# Nanobody substitutions at a deaminase interface

The target is a deaminase from unclassified Armatimonadota, possibly a single domain of it.

Target sequence: MEFISPSASIPLSGAVKCGDLVFASGQVGFKPGTQEVVDGGVAAQTRAALENMKAVLEQSGASVDKVIKTTVFLTNVVEDFPVMNEVYAEFFGNHRPARSTVGVASLARADLVVEIECIAQV

Starting nanobody: EVQLVESGGGLVQPGGSLTLSCAASGFTFSNYGMAWYRQAPGKKRELVAGVSTVGTTYYMDSVKGRFTISRDNAKNSVYLQMNSLRAEDTAVYYCAATEEGSYPQFYWGQGTLVTVSS

Folding the sequences together gives this model.
Amino acid sequence: MEFISPSASIPLSGAVKCGDLVFASGQVGFKPGTQEVVDGGVAAQTRAALENMKAVLEQSGASVDKVIKTTVFLTNVVEDFPVMNEVYAEFFGNHRPARSTVGVASLARADLVVEIECIAQV
Amino acid sequence: EVQLVESGGGLVQPGGSLTLSCAASGFTFSNYGMAWYRQAPGKKRELVAGVSTVGTTYYMDSVKGRFTISRDNAKNSVYLQMNSLRAEDTAVYYCAATEEGSYPQFYWGQGTLVTVSS
Repeated sequence: MEFISPSASIPLSGAVKCGDLVFASGQVGFKPGTQEVVDGGVAAQTRAALENMKAVLEQSGASVDKVIKTTVFLTNVVEDFPVMNEVYAEFFGNHRPARSTVGVASLARADLVVEIECIAQV
Repeated sequence: EVQLVESGGGLVQPGGSLTLSCAASGFTFSNYGMAWYRQAPGKKRELVAGVSTVGTTYYMDSVKGRFTISRDNAKNSVYLQMNSLRAEDTAVYYCAATEEGSYPQFYWGQGTLVTVSS
């Protein structure tokens, strides 16, 4: 079992690699290398979260086309599903991972509206 | 002790170039996202550019195509190459480090002054 980018401050890693599977922690709409939330609401945050997820997968020796399961958390799922889904579809193209999309009361910060985690194969 | 030490600031004419450097110590550099912020007198501090642990970059719109952020994990350093400098780029530039994740540690440097004037 390999821990990818383990946090020094909280008990989590960017991903955990177990055999040929990568379990990637949820990603949110931060600008790369920062804790600044992107401007542009759920569309921009979804795009940033997916790009951040891609970066973690590549760090783990996996890739977007090897994603087998995603889970999408939205703070306003009924209202935001169509916009999130449009960005998600553009990102994945013809790739069709298994997916759950669920509404949650809140994410770790009030200005975050989407979080996406995944499982991928190496 | 965590330290972020910026260097490379100075006075430059419009259209000129500078390279800012930030040397980091006291944490596992390769696990941290790195960024440059700037603050002009009387203005809020703003994010200029960022680079993730895997090299993915972000640039604010007004600097795209002119500034390049890069990192060297072997030297625990992050750089900002600033080309085609303009008067509005005059500011104190700060290096910042953040642990990636939902509850990240965040560290700031002391800043280096860049002045763009004739």

The structures and binding outcomes described here are all computed predictions, with no experimental measurements behind them.

## 1. T98R

Binder T98, in CDR3, rests against target T34 and Q35 and hydrogen-bonds to Q35. With arginine here, predicted affinity falls sharply.

The mutant cannot be placed reliably on the target, so its contacts are unknown. A long, charged side chain probably does not fit where threonine lies against the target loop. The starting design remains the parent.

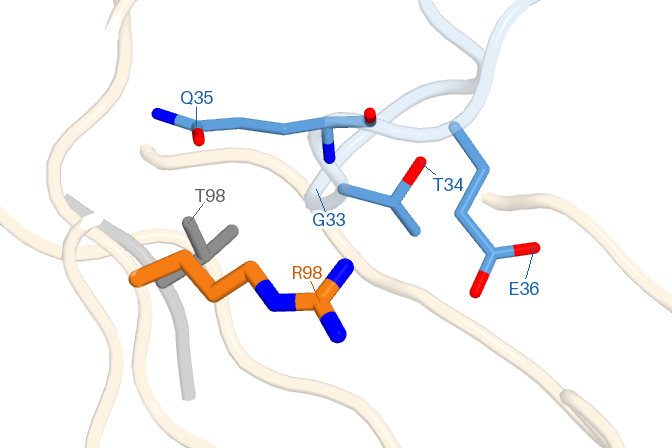
T98R near target G33, T34, Q35 and E36, with the old side chain gray, the new one orange and target residues blue. Here and below, any dashes link polar atoms that lie close in one sampled model; the text follows the consensus of the predictions, so the two can differ.

## 2. E99L

In CDR3, binder E99 hydrogen-bonds to target S7, S9 and the backbone of A8, while packing against S7 and A8. The leucine mutant is predicted to bind far worse.

No dependable model of the complex emerges. A carboxylate suits a loop offering serine hydroxyls and backbone amides, and leucine's side chain cannot accept their hydrogen bonds, which likely explains the loss. E99 stays.

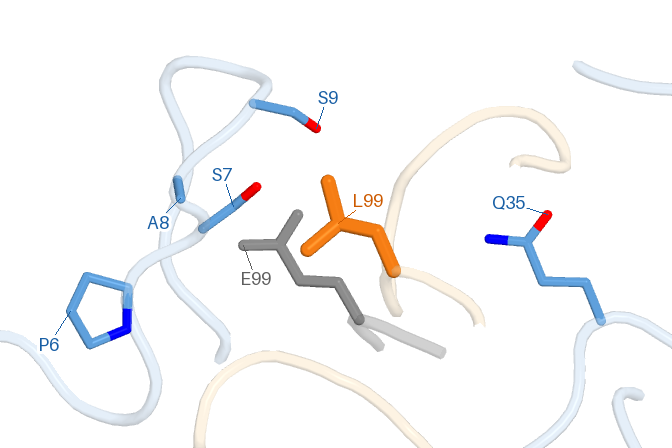
E99L beside target P6, S7, A8, S9 and Q35.

## 3. E100V/S102T

Both substitutions lie in CDR3. Binder E100 has no consistent partner, while S102 only grazes target I10 and A108. Predicted affinity rises, and this mutant becomes the parent.

V100 lightly touches target Q27 and V56, and T102 brushes target I10 and L12. Removing an unpaired charge may lower the cost of shedding water, and threonine adds a methyl group near nonpolar residues. This comparison cannot separate the two effects.

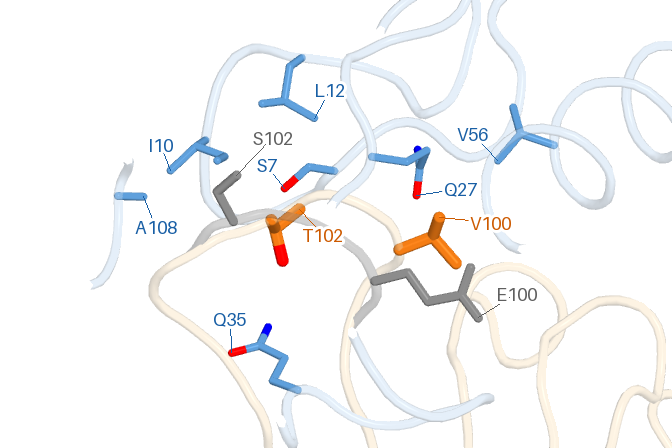
E100V/S102T among target I10, L12, Q27, V56 and A108.

## 4. G50Q

Binder G50, in CDR2, makes slight contact with target P32 and T34. Glutamine is predicted to be strongly deleterious, so the parent is retained.

The mutant's binding geometry is uncertain. Glycine probably leaves room for the target loop to approach, and a glutamine side chain would occupy that space.

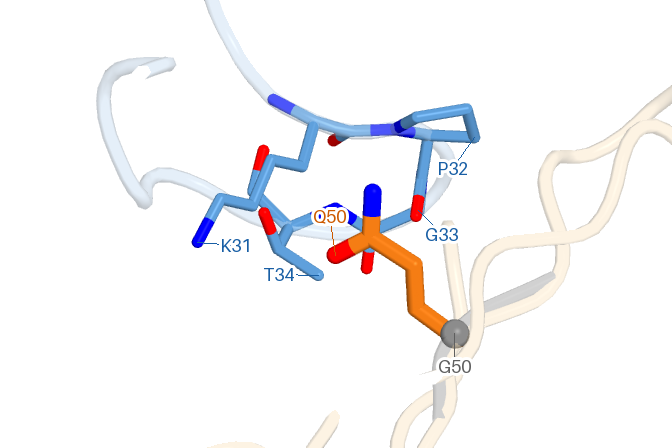
G50Q laid onto the parent's pose, with target K31, P32, G33 and T34.

## 5. F106T

Binder F106, in CDR3, is only marginally in contact with target Q35. The substitution is predicted to be neutral and is not carried forward.

T106 has the same faint contact. Elsewhere, binder V100 gains packing against target S5, while binder T98 loses its hydrogen bond to Q35. These changes may offset each other, and the aromatic ring appears dispensable.

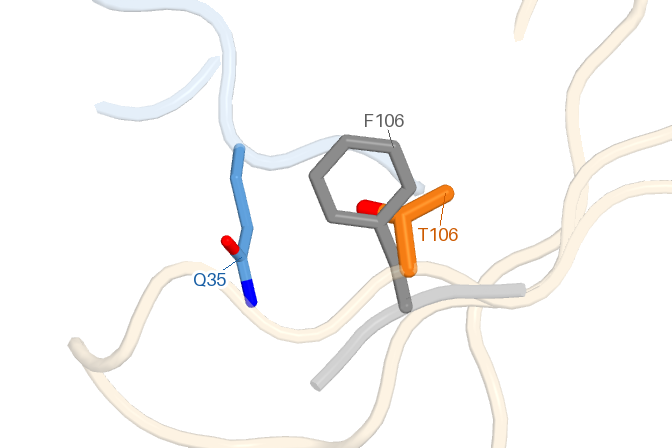
F106T next to target Q35.

## 6. V51W

In CDR2, binder V51 just reaches target P32 and G33. Predicted affinity is much lower with tryptophan, and valine stays.

There is no trustworthy complex to inspect, and the original contacts seem too slight to explain the loss. This position usually points into a nanobody's core, so a bulky indole may distort CDR2.

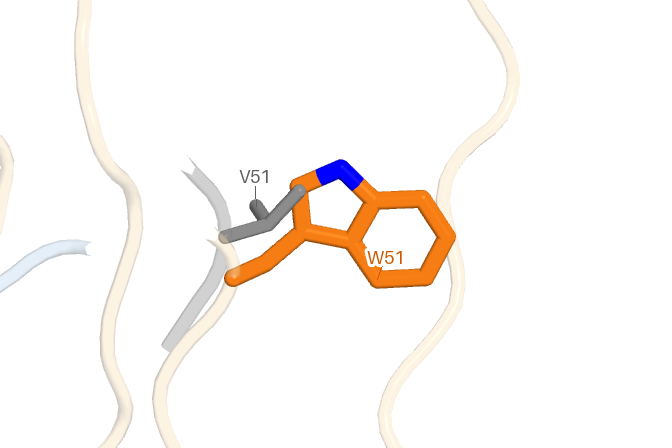
V51W, with no target residue close enough to be drawn.

## 7. V100D

Aspartate replaces the CDR3 valine that lightly touches target Q27 and V56. The mutant is predicted to bind worse, and the parent keeps V100.

D100 finds no stable partner. Packing also disappears between binder N31 and target S5, and between binder Q105 and target S9. Neither glutamate nor aspartate engages the target from here, suggesting that a nonpolar residue suits the position better than an acid.

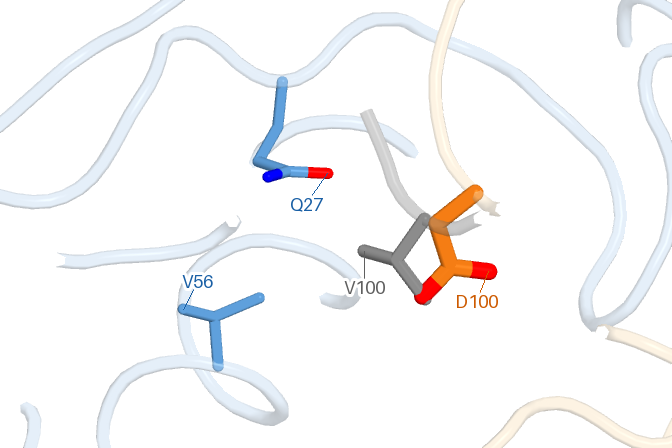
V100D near target Q27 and V56.

## 8. G33N/F106M

Binder G33, in CDR1, grazes the target's own G33, while binder F106 skims target Q35. Together these substitutions are predicted to weaken binding greatly, and neither is kept.

The new contacts cannot be assigned with confidence. Since position 106 tolerates threonine, suspicion falls on crowding by the new side chain at binder position 33, although that substitution is not tested alone.

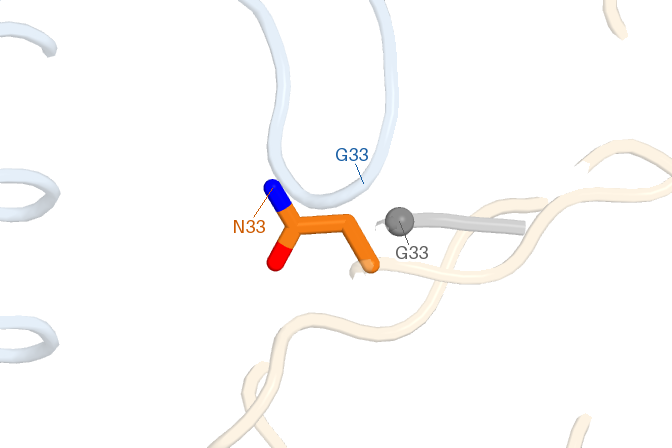
Binder G33N opposite target G33.

## 9. G33S/F106Y

The same binder positions, with their light contacts to target G33 and Q35, now receive serine and tyrosine. Predicted affinity falls steeply, leaving the parent unchanged.

Again no reliable arrangement is found. Both double mutants lose the CDR1 glycine, so even serine may be too large there, or the backbone may need glycine's flexibility. A contribution from position 106 cannot be excluded.

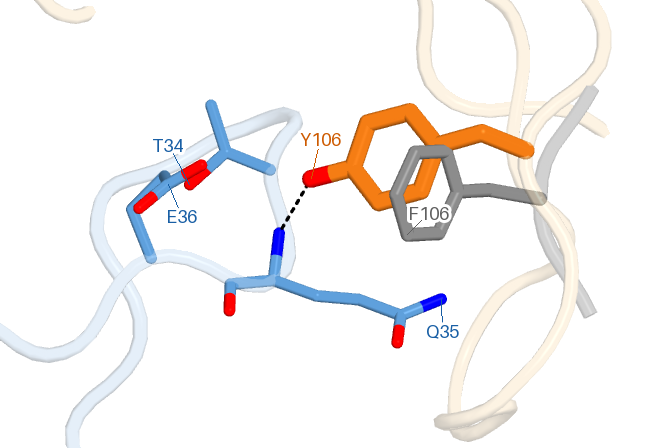
F106Y near target T34, Q35 and E36.

## 10. P104G

In the parent, CDR3 residue P104 lies against target I10. Glycine is predicted to strengthen binding, and this mutant is the new parent.

G104 makes a backbone hydrogen bond to target Q35. Proline restricts backbone angles and lacks an amide hydrogen, so its removal plausibly lets the main chain engage the glutamine.

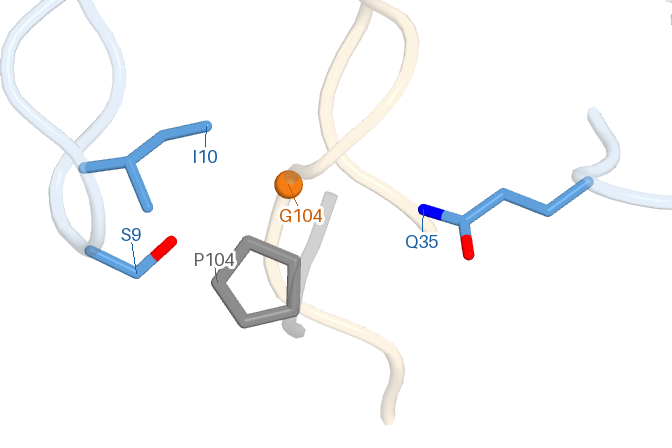
P104G with the old binder laid onto the new pose, showing target S9, I10 and Q35.

## 11. T102S

Binder T102 now packs against target F30 and A108. Returning this CDR3 position to serine leaves predicted affinity about the same, and the parent keeps threonine.

S102 only brushes target I10 and L12, while binder Y103 shifts from target I10 to F30 and L112. The tyrosine may compensate for the lost packing. This hints that E100V matters more in mutant 3, though the surrounding loop has since changed.

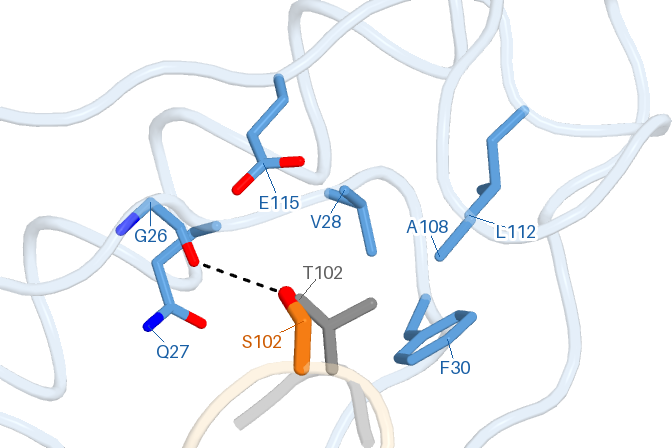
T102S among target V28, F30, A108 and L112.

## 12. F106T

This substitution is now made in a parent carrying G104, where binder F106 still has little contact with target Q35. It is predicted to be beneficial and is carried forward.

T106 itself hardly engages Q35. However, binder G101 gains a backbone hydrogen bond to Q35, while binder T98 loses its hydrogen bond to that residue and its packing on target T34. The benefit probably comes from a resettling of CDR3. Compared with mutant 5, this shows how a substitution's predicted effect can depend on its neighbours.

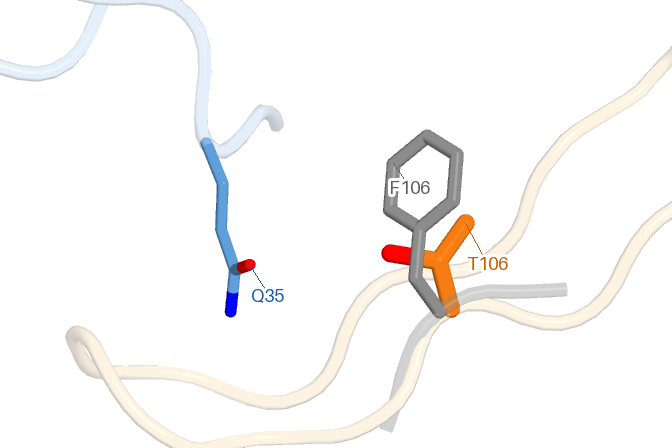
F106T beside target Q35.

## 13. T56V

Binder T56, in CDR2, sits against target P32. Valine is predicted to be neutral, so threonine remains.

The binder's new valine preserves the contact with P32. The two side chains are similarly branched, suggesting that shape matters more than the hydroxyl against this proline ring.

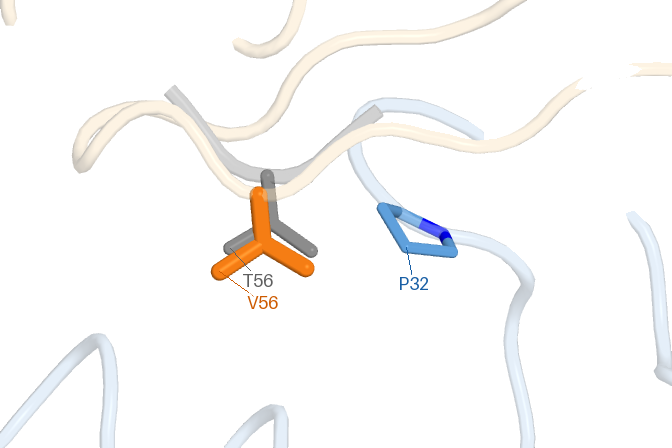
T56V against target P32.

## 14. A35P/G104L

Binder A35, in CDR1, lightly contacts target G33 and T34, and the backbone of binder G104 hydrogen-bonds to target Q35. Predicted affinity is lower for the double mutant, which is set aside.

P35 retains alanine's light contacts, and L104 keeps the backbone bond while adding packing on target I10. Binder T98 regains its T34 packing and Q35 hydrogen bond, but binder G101 loses its bond to Q35. Leucine may shift CDR3, or proline may strain its strand, and either could be responsible.

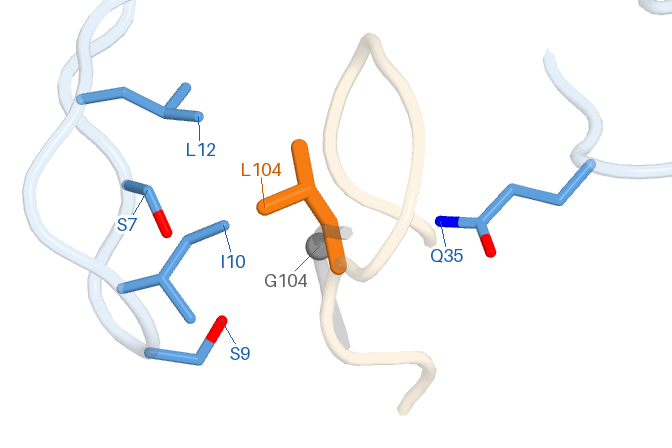
G104L near target S7, S9, I10, L12 and Q35.

## 15. E99K

Lysine reverses the charge of the CDR3 glutamate that hydrogen-bonds to target S7, S9 and the A8 backbone. This mutant is predicted to bind far worse, and the parent stands.

K99 lies along target S5, P6 and S7, bonding to the P6 backbone. Binder T102 leaves target F30 for S7 and L12 and gains a backbone bond to Q35. The hydrogen bonds from binder T53 to target Q59 and from binder G101 to Q35 vanish. Taken with E99L, this suggests that the serine loop needs a hydrogen-bond acceptor, which neither replacement side chain supplies.

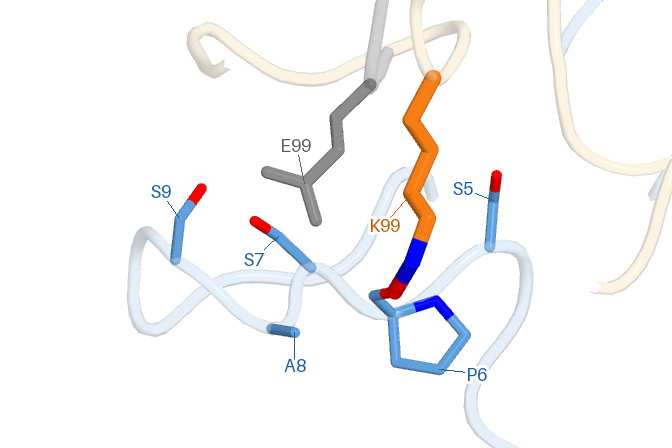
E99K alongside target S5, P6, S7, A8 and S9.

## 16. G50N

Asparagine replaces the CDR2 glycine that skims target P32 and T34. The substitution is predicted to weaken binding severely and is not adopted.

N50 hydrogen-bonds to the P32 backbone and packs against T34, which binder T98 now also contacts. Binder T102 trades target A108 for V28 and a bond to the target's G26 backbone. Meanwhile, binder Y58 loses its packing on P32, and binder G101 its bond to target Q35. As with glutamine, added bulk probably displaces the target loop, at a cost the new contacts do not repay.

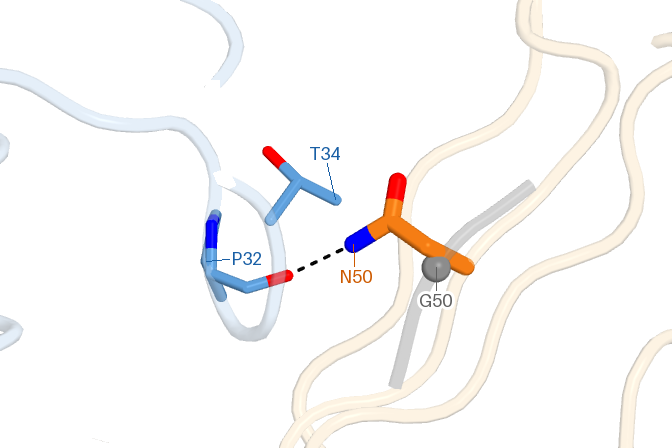
G50N beside target P32 and T34.

## What the predictions favor

The best design is mutant 12, which carries E100V/S102T/P104G/F106T. It is predicted to bind far better than the starting nanobody, and its interface is modelled with confidence.

Final sequence: EVQLVESGGGLVQPGGSLTLSCAASGFTFSNYGMAWYRQAPGKKRELVAGVSTVGTTYYMDSVKGRFTISRDNAKNSVYLQMNSLRAEDTAVYYCAATEVGTYGQTYWGQGTLVTVSS

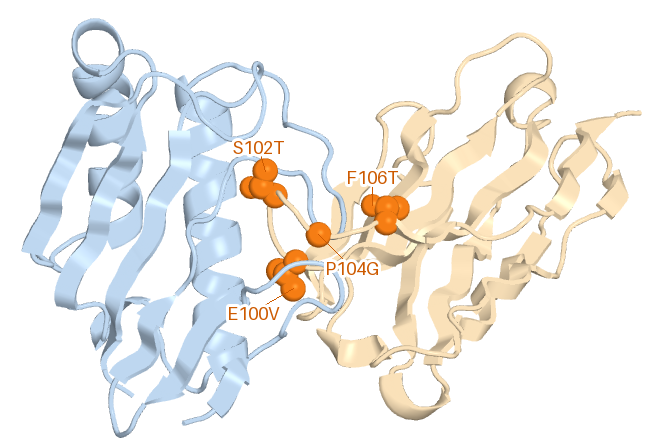
The final complex, with the target pale blue, the binder pale orange and side chains that differ from the start as orange spheres.

In CDR3, the predictions favor glutamate at 99 to accept hydrogen bonds from target S7 through S9, a compact threonine at 98, and valine over an acid at 100. Glycine at 104, accompanied by threonine at 106, appears to let the backbones of G101 and G104 both engage target Q35. Binder T102 and Y103 cover the nonpolar target residues I10, F30 and A108, with serine also tolerated at 102.

Outside CDR3, binder Y37, L47, T56 and Y58 hold the target loop from K31 to E36, with both tyrosines supplying hydrogen bonds and either threonine or valine serving at 56. Binder N31 meets target S5, while binder T53 and V54 reach the target helix at Q59 and A55. Apart from position 56, these roles rest on modelled contacts alone.

The predictions argue against arginine at binder position 98, leucine or lysine at 99, and tryptophan at 51. They also favor keeping glycine at 50 and probably at 33, where leaving room for the target seems to matter more than adding contacts.